# Editing an antibody against an RNA-binding protein from Bacteria division TA06

Target sequence: MMSPEHIRAILERVVKGLDLERGMREQGAVLSWDEVVGERVACCTRAVAIRRSVLFVEVESSAWMHELVFLKPMIVKRLNERLGAGTVRDIVFSVVKRSWTGEGVNRV

Starting antibody Fv (heavy H: and light L: chains, each numbered sequentially; unprefixed residues are the target's): VH: QVQLKESGPGLVQPSQTLSLTCTVSGFSLTDYGVNWVRQATGRGLEWMGGVLPQGTKLYNSALKSRLTITRDTSKSQVFLKMHSLQSEDTATYYCARLSRDPRTDRFAFDAWGQGTTVTVSS VL: DIQMTQSPASLSASLGETVTIECRASEDIKSYLAWYQQKPGKSPQLLIYNADTLYTGVPSRFSGSGSGTQYSLKINSLQSEDVASYFCQHLYGEHLTFGGGTKLELK

The two are predicted to dock like this:
């Protein structure tokens, strides 16, 4: 029979392990963005961070932000299918005025 | 002011290809999505597919193998092409505008064309 | 794909009655839900979006409610011009599927 202190220690260890697993799955969302949205969208966007299950994505224009709002439910579903249910709760888009010149430019 | 109008042949033969045009006015195809919906007589509405303002296309998976949606934004036209027609493709075909409320980020088809009836008969 | 089950398939009611139409999604659609009215021989018209938000010009006797997988359209004080077919639609994901429809008639 385990003491209350021993039970508490086991529970704390389980909670810490679950936090590490979630953190790894969440980082997978940032890495998986391009595959999930496809090349056409990927060339105009960039997943930058995930915090508290919210994925932050920079987009090159407000026109693309509005398009991606239509696509958000699909993208969330696809990310969670890859990474585990509940990994991504929401996506927040920000327009970033910068040169989107990398691979997108080379494909023109 | 906002208008959508479907046009195309009223009668087609089985196994042929359907070509429909949706001509829009009062809005730009770069600002709003346009979707195709069909309805067989006495039946429900079936979403077929659509195109979003930046050109992303969505298709009903049951139709995707024979359905192509394209557009010409400069002519304010969206096109539907569907191959291998059969009698169950007899329906009224609508185009509809997909709109977003920026306060809620929720969507709806807020404007519809009058529909065009297509009969597939031998 | 998300399935939409709409009930009842048909409904008869008297003027002045309150009627309710139900719509169930096979998974949580996060209130990405719209209701349409289609009068005989006419195109569908938007009534409600966001599950509960009345579209401009729609009479306040129409209301929507629900969340998750369960949604309802209510028509208070039925009028003769409300004779129509009613459709729910989810707009969650890449398939924008309609419910089967409800045909509303006067008794």
């Amino acid at each position: 029979m385990m003491s209350p202190e021993h039970i508490r220690a086991i529970l704390e260890r389980v909670v810490k392990g679950l936090d590490l697993e979630r953190g790894m799955r969440e980082q997978g969302a940032v890495l998986s963005w391009d595959e999930v949205v496809g090349e056409r969208v990927a060339c105009c966007t960039r997943a930058v961070a995930i915090r508290r299950s919210v994925l932050f994505v920079e987009v090159e224009s407000s026109a693309w932000m509005h398009e991606l709002v239509f696509l958000k439910p699909m993208i969330v579903k696809r990310l969670n299918e890859r990474l585990g249910a509940g990994t991504v709760r929401d996506i927040v888009f920000s327009v970033v005025k910068r040169s989107w010149t990398g691979e997108g430019v080379n494909r023109v | 002011q906002v208008q959508l109008k479907e046009s195309g042949p009223g009668l087609v033969q089985p196994s042929q290809t359907l070509s429909l045009t949706c001509t829009v006015s009062g809005f730009s195809l770069t600002d709003y999505g346009v979707n195709w919906v069909r309805q067989a007589t006495g039946r429900g509405l079936e979403w077929m597919g659509g195109v979003l303002p930046q050109g992303t296309k969505l298709y009903n998976s049951a139709l995707k193998s024979r359905l192509t949606i394209t557009r010409d934004t400069s002519k304010s036209q969206v096109f539907l092409k569907m191959h291998s027609l059969q009698s169950e493709d007899t329906a009224t075909y609508y185009c509809a505008r997909l709109s977003r409320d920026p306060r809620t980020d929720r969507f709806a088809f807020d404007a519809w064309g009058q529909g065009t009836t297509v009969t597939v008969s031998s | 794909d998300i399935q939409m089950t709409q009930s009842p398939a048909s409904l008869s009611a008297s003027l002045g009655e309150t009627v309710t139409i139900e719509c169930r999604a096979s998974e949580d659609i996060k209130s990405y839900l719209a209701w349409y009215q289609q009068k005989p021989g006419k195109s569908p018209q938007l009534l409600i979006y966001n599950a509960d938000t009345l579209y401009t010009g729609v009479p306040s006797r129409f209301s929507g409610s629900g969340s998750g997988t369960q949604y309802s359209l209510k028509i208070n004080s039925l009028q003769s011009e409300d004779v129509a077919s009613y459709f729910c639609q989810h707009l969650y994901g890449e398939h924008l599927t309609f419910g089967g429809g409800t045909k509303l008639e006067l008794k």

Every structure and binding outcome here comes from prediction, and none has been measured.

## Step 1: H:Leu52 to His, H:Pro53 to Lys, L:Tyr92 to Arg

In CDR-H2, H:Leu52 rests against Glu67, Phe70 and Leu71 on a target helix, and H:Pro53 touches Phe70. In CDR-L3, L:Tyr92 lies against Pro73.

Predicted affinity decreases sharply, so the starting sequence remains the working design. The variant has no reliable pose. Polar and charged groups probably suit these largely nonpolar contacts poorly.

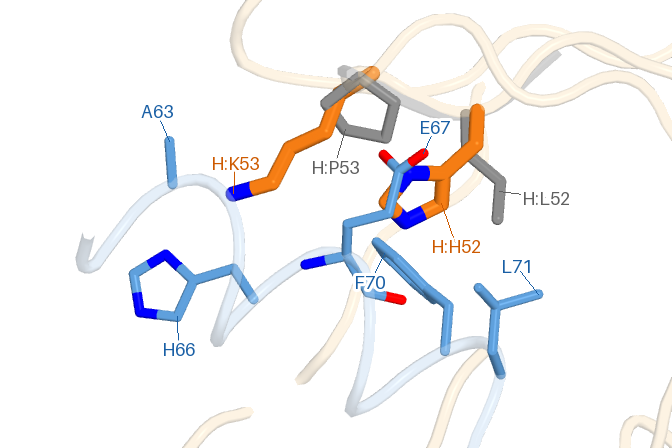
H:Leu52 to His and H:Pro53 to Lys, overlaid on the earlier pose near Glu67, Phe70 and Leu71, with old side chains gray, new ones orange and target residues blue. The close-ups each come from a single predicted structure, whose polar contacts are dashed; only those that persist from model to model count as bonds in the text.

## Step 2: H:Leu52 to Ile, H:Ser99 to Gly, H:Phe107 to Leu

Like H:Leu52, H:Phe107 in CDR-H3 meets Phe70, and it also covers Val69. H:Ser99 only grazes Phe70.

The modelled interaction gets much weaker, and the replacements are dropped. No trustworthy pose emerges. Isoleucine and leucine are still hydrophobic, so altered shape may matter, as may the flexibility glycine adds.

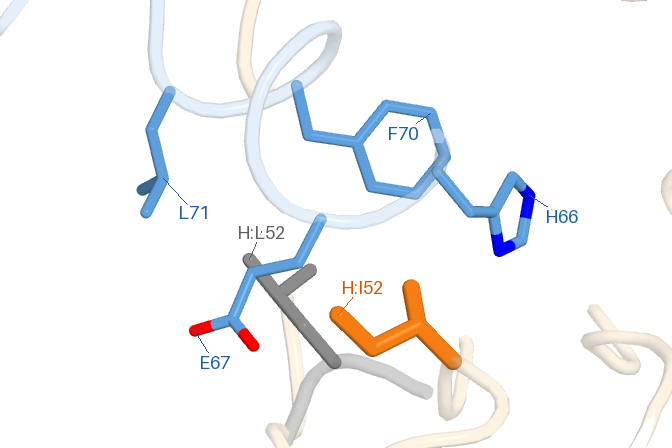
H:Leu52 to Ile, near Glu67, Phe70 and Leu71.

## Step 3: H:Leu52 to Ile, H:Thr56 to Ser, H:Ser99 to Asn

H:Thr56 hydrogen-bonds to Arg40 and Glu67 and shares Leu71 with H:Leu52. H:Ser99 contributes little contact.

This variant is predicted to bind far more weakly and is discarded. Its placement is uncertain. Serine keeps threonine's hydroxyl but lacks its methyl, which could loosen the fit at Leu71, though the recurring isoleucine is also suspect.

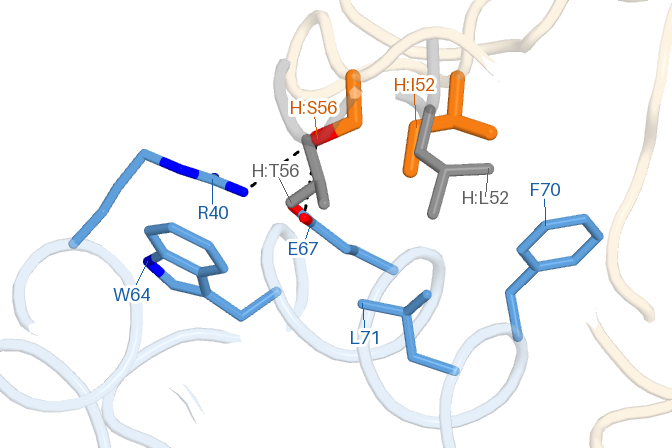
H:Thr56 to Ser and H:Leu52 to Ile, near Arg40, Glu67 and Leu71.

## Step 4: H:Leu52 to Ala, H:Arg100 to Lys, L:Leu91 to Val

H:Arg100 lies across His66, Val69 and Phe70, the last shared with H:Leu52. L:Leu91 has no steady target contact.

Predicted affinity decreases greatly, and nothing is kept. Without a dependable pose the cause is unclear, but alanine plausibly leaves a gap beside Phe70 and Leu71.

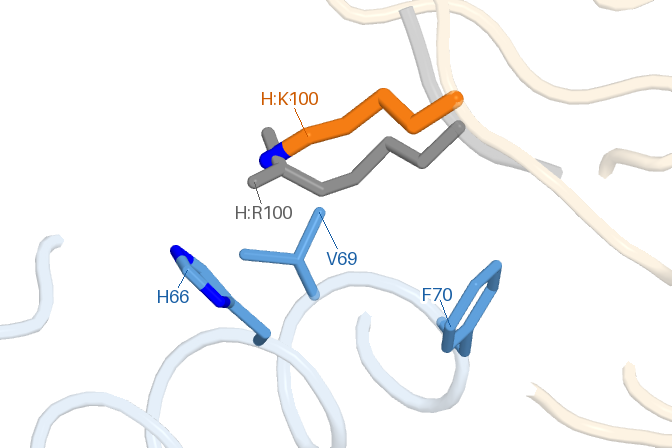
H:Arg100 to Lys, overlaid on the earlier pose near His66, Val69 and Phe70.

## Step 5: H:Gln54 to Pro, H:Asp105 to Arg, L:Gly93 to Leu

H:Gln54 nestles against Ala63, Trp64 and Glu67, with backbone hydrogen bonds to Arg40 and Glu67. H:Asp105 touches Val69, and L:Gly93 skims Pro73 and Met74.

The result is a much weaker modelled interaction, so the working design stands. No pose is convincing. Proline lacks a backbone NH and may disrupt the CDR-H2 hydrogen bonds, while leucine could crowd the glycine's site.

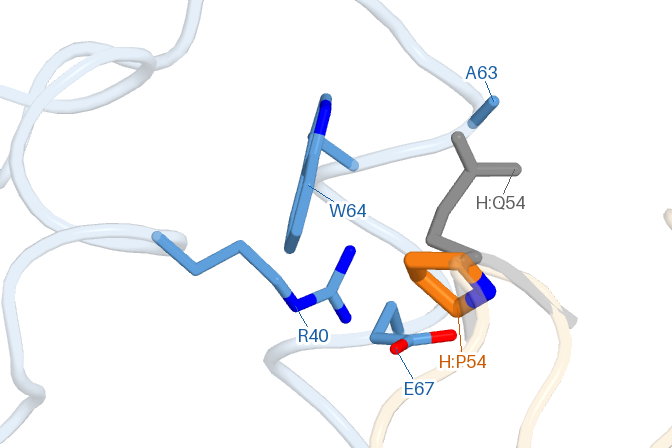
H:Gln54 to Pro, overlaid on the earlier pose near Arg40, Trp64 and Glu67.

## Step 6: H:Thr56 to Asn, H:Asp105 to Asn, L:Tyr92 to Arg

H:Thr56 links Arg40, Glu67 and Leu71, while H:Asp105 meets Val69 and L:Tyr92 meets Pro73.

The variant is predicted to bind much more weakly and is set aside. Again the pose is unresolved. Asparagine may not reproduce threonine's compact combination of hydroxyl and methyl, but the other replacements could be responsible.

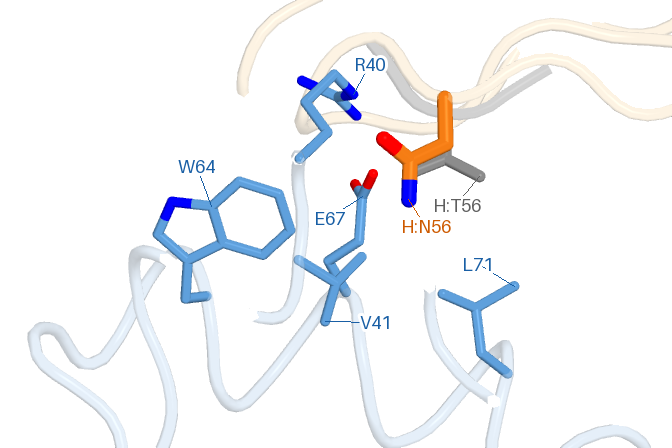
H:Thr56 to Asn, overlaid on the earlier pose near Arg40, Glu67 and Leu71.

## Step 7: H:Arg100 to Gln, L:Glu94 to Ile

H:Arg100 spans His66, Val69 and Phe70. L:Glu94 touches Met74 and forms a salt bridge with Arg78.

Predicted affinity is about unchanged, and the pair is not adopted. H:Gln100 only brushes His66, and L:Ile94 keeps just the Met74 contact. The salt bridge from L:Glu27 to Lys77 also disappears. These peripheral charge pairs seem dispensable, perhaps because water competes for them.

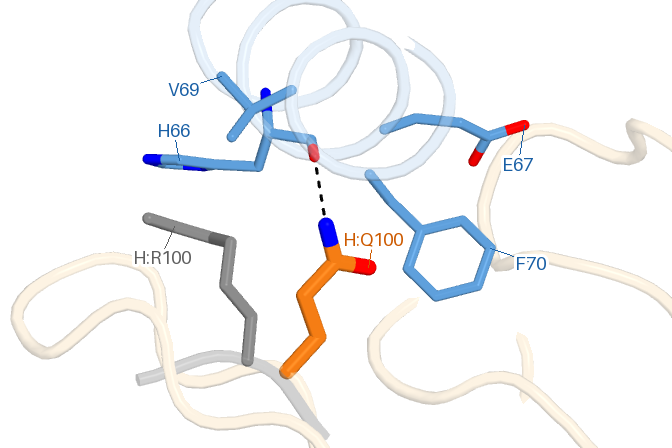
H:Arg100 to Gln, near His66, Val69 and Phe70.

## Step 8: H:Gly55 to Arg, H:Arg100 to Phe, H:Phe107 to Tyr

H:Gly55 lightly touches Arg40 and Glu67. H:Arg100 and H:Phe107 both cover Val69 and Phe70.

The modelled interaction holds roughly level, leaving the working design in place. H:Arg55 makes a backbone hydrogen bond to Arg40, H:Phe100 finds no steady partner, and H:Tyr107 retains Phe70. The new bond may offset the lost packing.

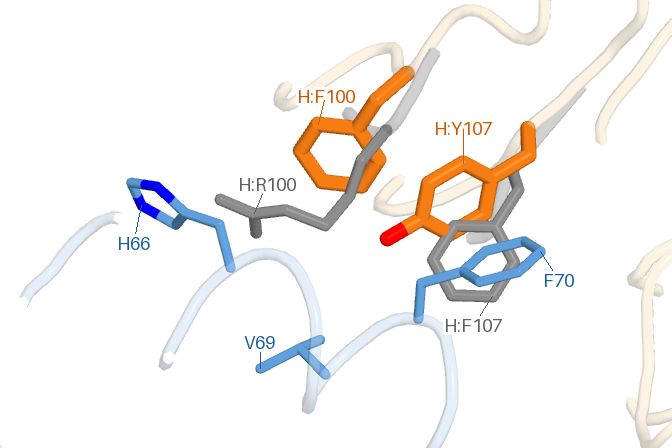
H:Phe107 to Tyr and H:Arg100 to Phe, near His66, Val69 and Phe70.

## Step 9: H:Leu52 to Ala, H:Gly55 to Asp, H:Arg100 to Asn

H:Leu52 and H:Arg100 both contact Phe70, while H:Gly55 sits beside Arg40 and Glu67.

A steep decrease in predicted affinity rules the set out. No reliable pose is found. Alanine again removes hydrophobic bulk, and aspartate might repel Glu67.

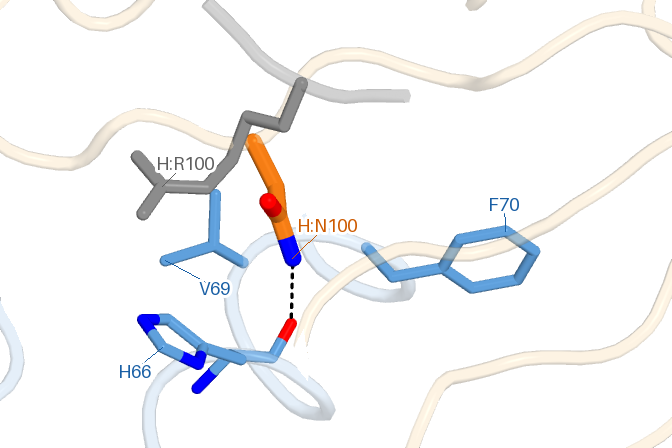
H:Arg100 to Asn, near His66, Val69 and Phe70.

## Step 10: H:Gln54 to Met, H:Arg103 to Glu, L:Tyr92 to Gly

H:Gln54 lies against Ala63, Trp64 and Glu67, and L:Tyr92 against Pro73. H:Arg103 has no steady partner.

This variant is predicted to bind more tightly and becomes the working design. H:Met54 keeps glutamine's contacts, including the backbone bonds, and H:Leu58 gains Leu71. H:Glu103 remains unengaged, and L:Gly92 hardly reaches Pro73. Methionine's flexible, nonpolar chain may suit Ala63 and Trp64 better, though its contribution is not isolated.

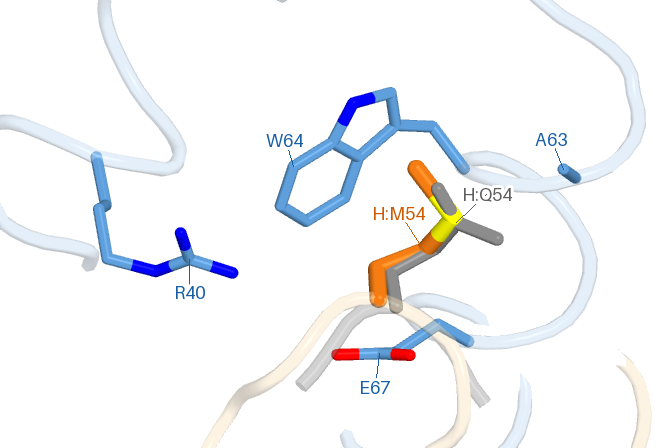
H:Gln54 to Met, near Arg40, Ala63, Trp64 and Glu67.

## Step 11: H:Met54 to Leu, H:Leu58 to Phe

H:Met54 occupies the site beside Trp64, and H:Leu58 touches Phe70 and Leu71.

The modelled interaction gets weaker, so both replacements are dropped. H:Leu54 keeps the packing but loses the backbone bond to Arg40. H:Phe58 has no steady contact, and H:Thr56 loses its backbone bond to Glu67. The branched or bulkier side chains may shift CDR-H2 out of position.

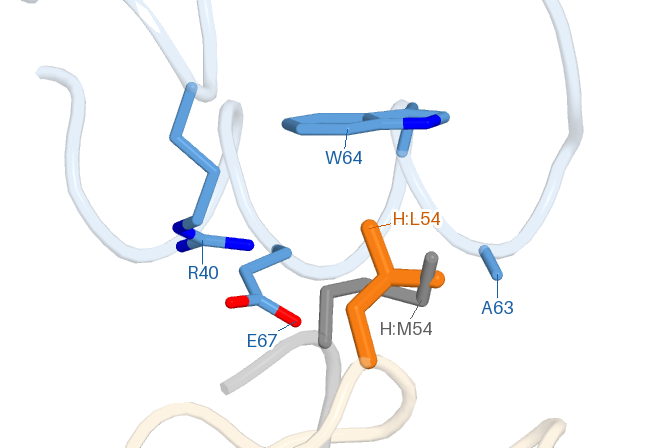
H:Met54 to Leu, near Arg40, Ala63, Trp64 and Glu67.

## Step 12: H:Pro53 to Ala, H:Phe107 to Leu, L:Gly93 to Arg

H:Pro53 now just grazes Glu67, H:Phe107 rests on Phe70, and L:Gly93 skims Phe70, Pro73 and Met74.

Predicted affinity decreases substantially, and the working design stays. The pose cannot be trusted. Alanine may loosen CDR-H2, leucine removes an aromatic partner for Phe70, and arginine may not fit the glycine's nonpolar surroundings.

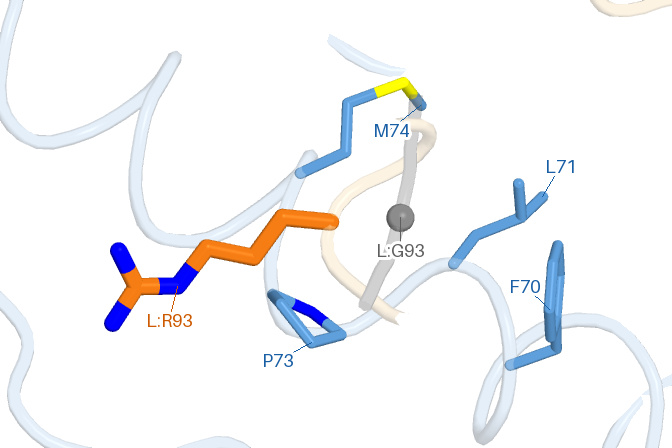
L:Gly93 to Arg, overlaid on the earlier pose near Phe70, Pro73 and Met74.

## Step 13: H:Arg100 to Tyr, L:Lys30 to Arg, L:Leu96 to Phe

H:Arg100 now lies against His66 and hydrogen-bonds to it. L:Leu96 touches Phe70, while L:Lys30 in CDR-L1 has no steady contact.

Predicted affinity increases, and all three replacements carry forward. H:Tyr100 covers Val69 and Phe70, and L:Arg30 hydrogen-bonds to the backbone of Arg89 in a target loop. L:Phe96 makes no steady contact. H:Pro53 settles against the helix as H:Leu58 leaves it. Arginine's longer reach and tyrosine's packing are both plausible contributors.

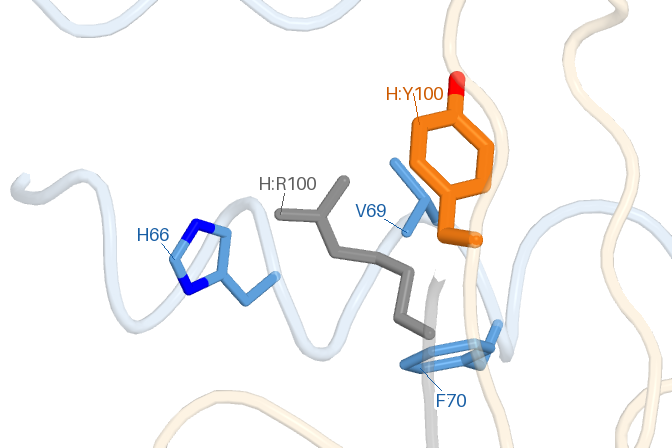
H:Arg100 to Tyr, near His66, Val69 and Phe70.

## Step 14: H:Leu52 to Arg, H:Gly55 to Leu, L:Leu91 to Phe

H:Leu52 still meets Glu67, Phe70 and Leu71. H:Gly55 makes a backbone bond to Glu67, and L:Leu91 brushes Pro73.

The variant is predicted to bind far more weakly and is not retained. H:Arg52 gains a salt bridge with Glu67 but loses Leu71, and L:Phe91 reaches Phe70. H:Leu55 and H:Pro53 lose their contacts. The salt bridge apparently cannot repay the disturbance to CDR-H2.

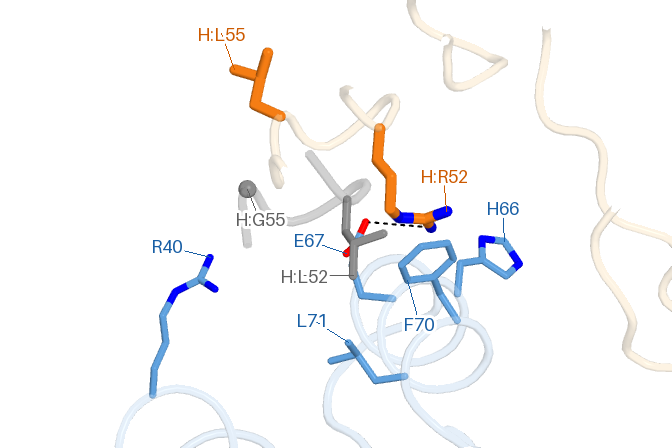
H:Leu52 to Arg and H:Gly55 to Leu, near Glu67, Phe70 and Leu71.

## Step 15: H:Asp31 to Met, H:Tyr100 to Arg, H:Phe107 to Tyr

H:Asp31 in CDR-H1 grazes His66. H:Tyr100 covers Val69 and Phe70, and H:Phe107 covers Phe70 and Pro73.

The modelled interaction gets markedly weaker, and the set is discarded. Yet H:Met31 rests on His66, H:Arg100 hydrogen-bonds to His66 while retaining the packing, and H:Tyr107 adds a bond to the Phe70 backbone. These contacts do not explain the decline.

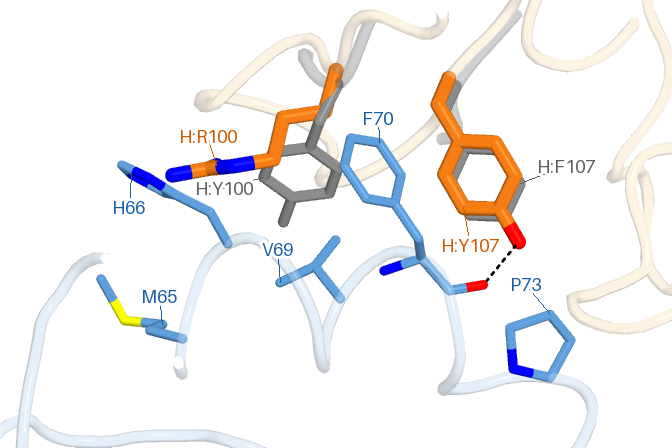
H:Phe107 to Tyr and H:Tyr100 to Arg, near His66, Phe70 and Pro73.

## Step 16: H:Tyr100 to Arg, L:Phe96 to Trp

H:Tyr100 lies over Val69 and Phe70, while L:Phe96 has no steady partner.

The pair is predicted to bind more tightly, giving a new working design. H:Arg100 keeps the packing and hydrogen-bonds to His66, and L:Trp96 just reaches Phe70. H:Asp31 and H:Thr56 gain backbone bonds to His66 and Glu67. H:Asp105 loses a salt bridge with Lys72 but escapes the like charge of Asp90.

Step 15 had the same arginine, so its companions evidently matter. Tryptophan may brace the neighboring loops, or H:Met31 or H:Tyr107 may have been costly there.

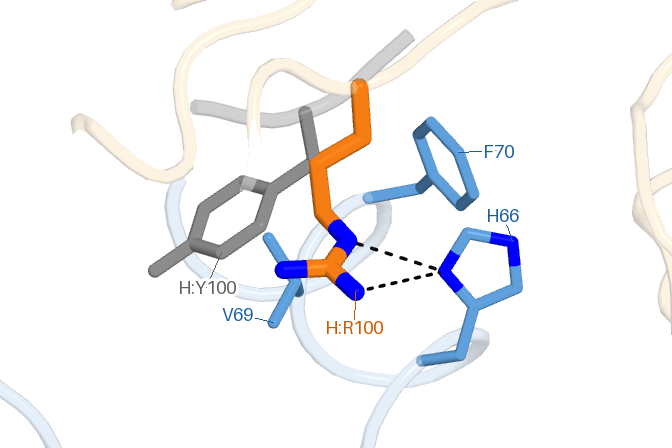
H:Tyr100 to Arg, near His66, Val69 and Phe70.

## Step 17: H:Phe107 to Arg, L:Tyr32 to Leu

Both rings lie against Pro73, and H:Phe107 also touches Phe70.

Predicted affinity decreases steeply, so neither replacement stays. H:Arg107 keeps Phe70 and bonds to its backbone, but both positions lose Pro73. H:Asp31 and H:Pro53 also lose contacts. Aromatic faces fit well against proline, and removing both probably unsettles the interface.

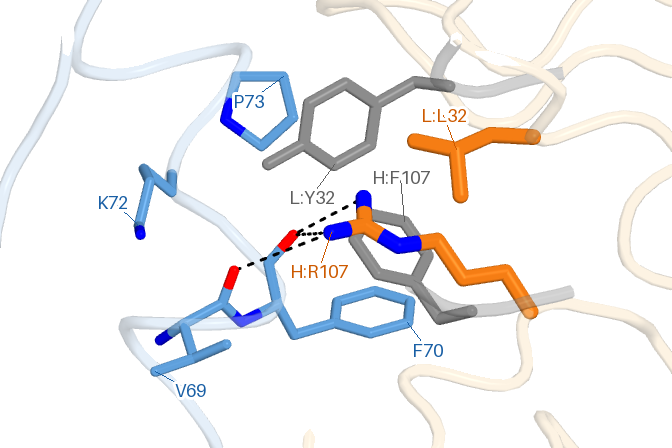
H:Phe107 to Arg and L:Tyr32 to Leu, near Phe70 and Pro73.

## Step 18: H:Arg100 to Asp, H:Asp105 to Thr

H:Arg100 bonds to His66, and both residues touch Val69.

The modelled interaction is essentially unchanged, and the working design is retained. H:Asp100 still bonds to His66 and meets Val69 and Phe70. H:Thr105 scarcely touches Val69, which H:Phe107 picks up. Positive charge at H:100 seems unnecessary, perhaps because histidine can donate or accept a hydrogen bond.

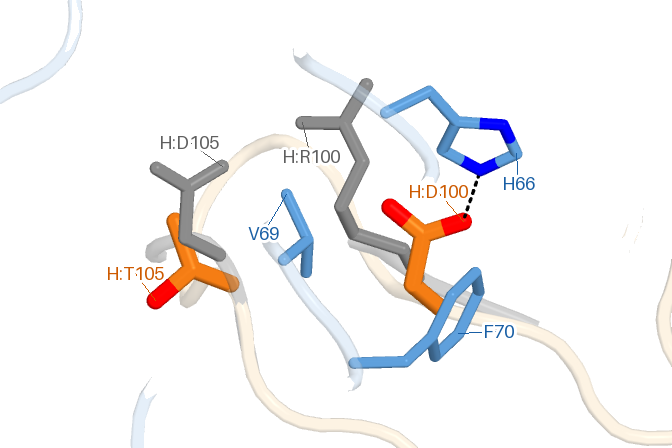
H:Arg100 to Asp and H:Asp105 to Thr, near His66, Val69 and Phe70.

## The resulting design

The best design comes from step 16. It has a confidently modelled interface and is predicted to bind far more tightly than the start. It differs at H:Met54, H:Glu103, L:Arg30, L:Gly92 and L:Trp96.

Final sequence: VH: QVQLKESGPGLVQPSQTLSLTCTVSGFSLTDYGVNWVRQATGRGLEWMGGVLPMGTKLYNSALKSRLTITRDTSKSQVFLKMHSLQSEDTATYYCARLSRDPETDRFAFDAWGQGTTVTVSS VL: DIQMTQSPASLSASLGETVTIECRASEDIRSYLAWYQQKPGKSPQLLIYNADTLYTGVPSRFSGSGSGTQYSLKINSLQSEDVASYFCQHLGGEHWTFGGGTKLELK

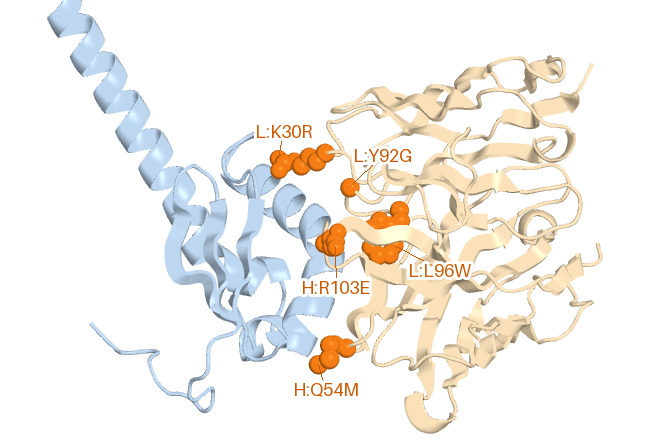
The final complex, with the target pale blue, the binder pale orange and side chains that differ from the start as orange spheres.

## What this target wants

The predictions favor nonpolar packing around Phe70, Leu71 and Pro73, supplied by H:Leu52, H:Pro53, H:Phe107 and L:Tyr32. They also favor hydrogen bonds to Arg40 and Glu67 from H:Thr56 and the CDR-H2 backbone, with a flexible methionine at H:54 beside Trp64.

The best design also has L:Arg30 reaching the Arg89 backbone, tryptophan at L:96 near Phe70, and H:Arg100 bonding to His66. H:100 tolerates varied chemistry, and the salt bridges to Lys77 and Arg78 appear optional.

The predictions argue against replacing H:Leu52 or H:Thr56, enlarging L:Gly93, putting proline at H:54 or arginine at L:92, and removing the ring at H:107. Every variant with such a replacement has much lower predicted affinity, although each carries other replacements too, so these are patterns rather than isolated effects.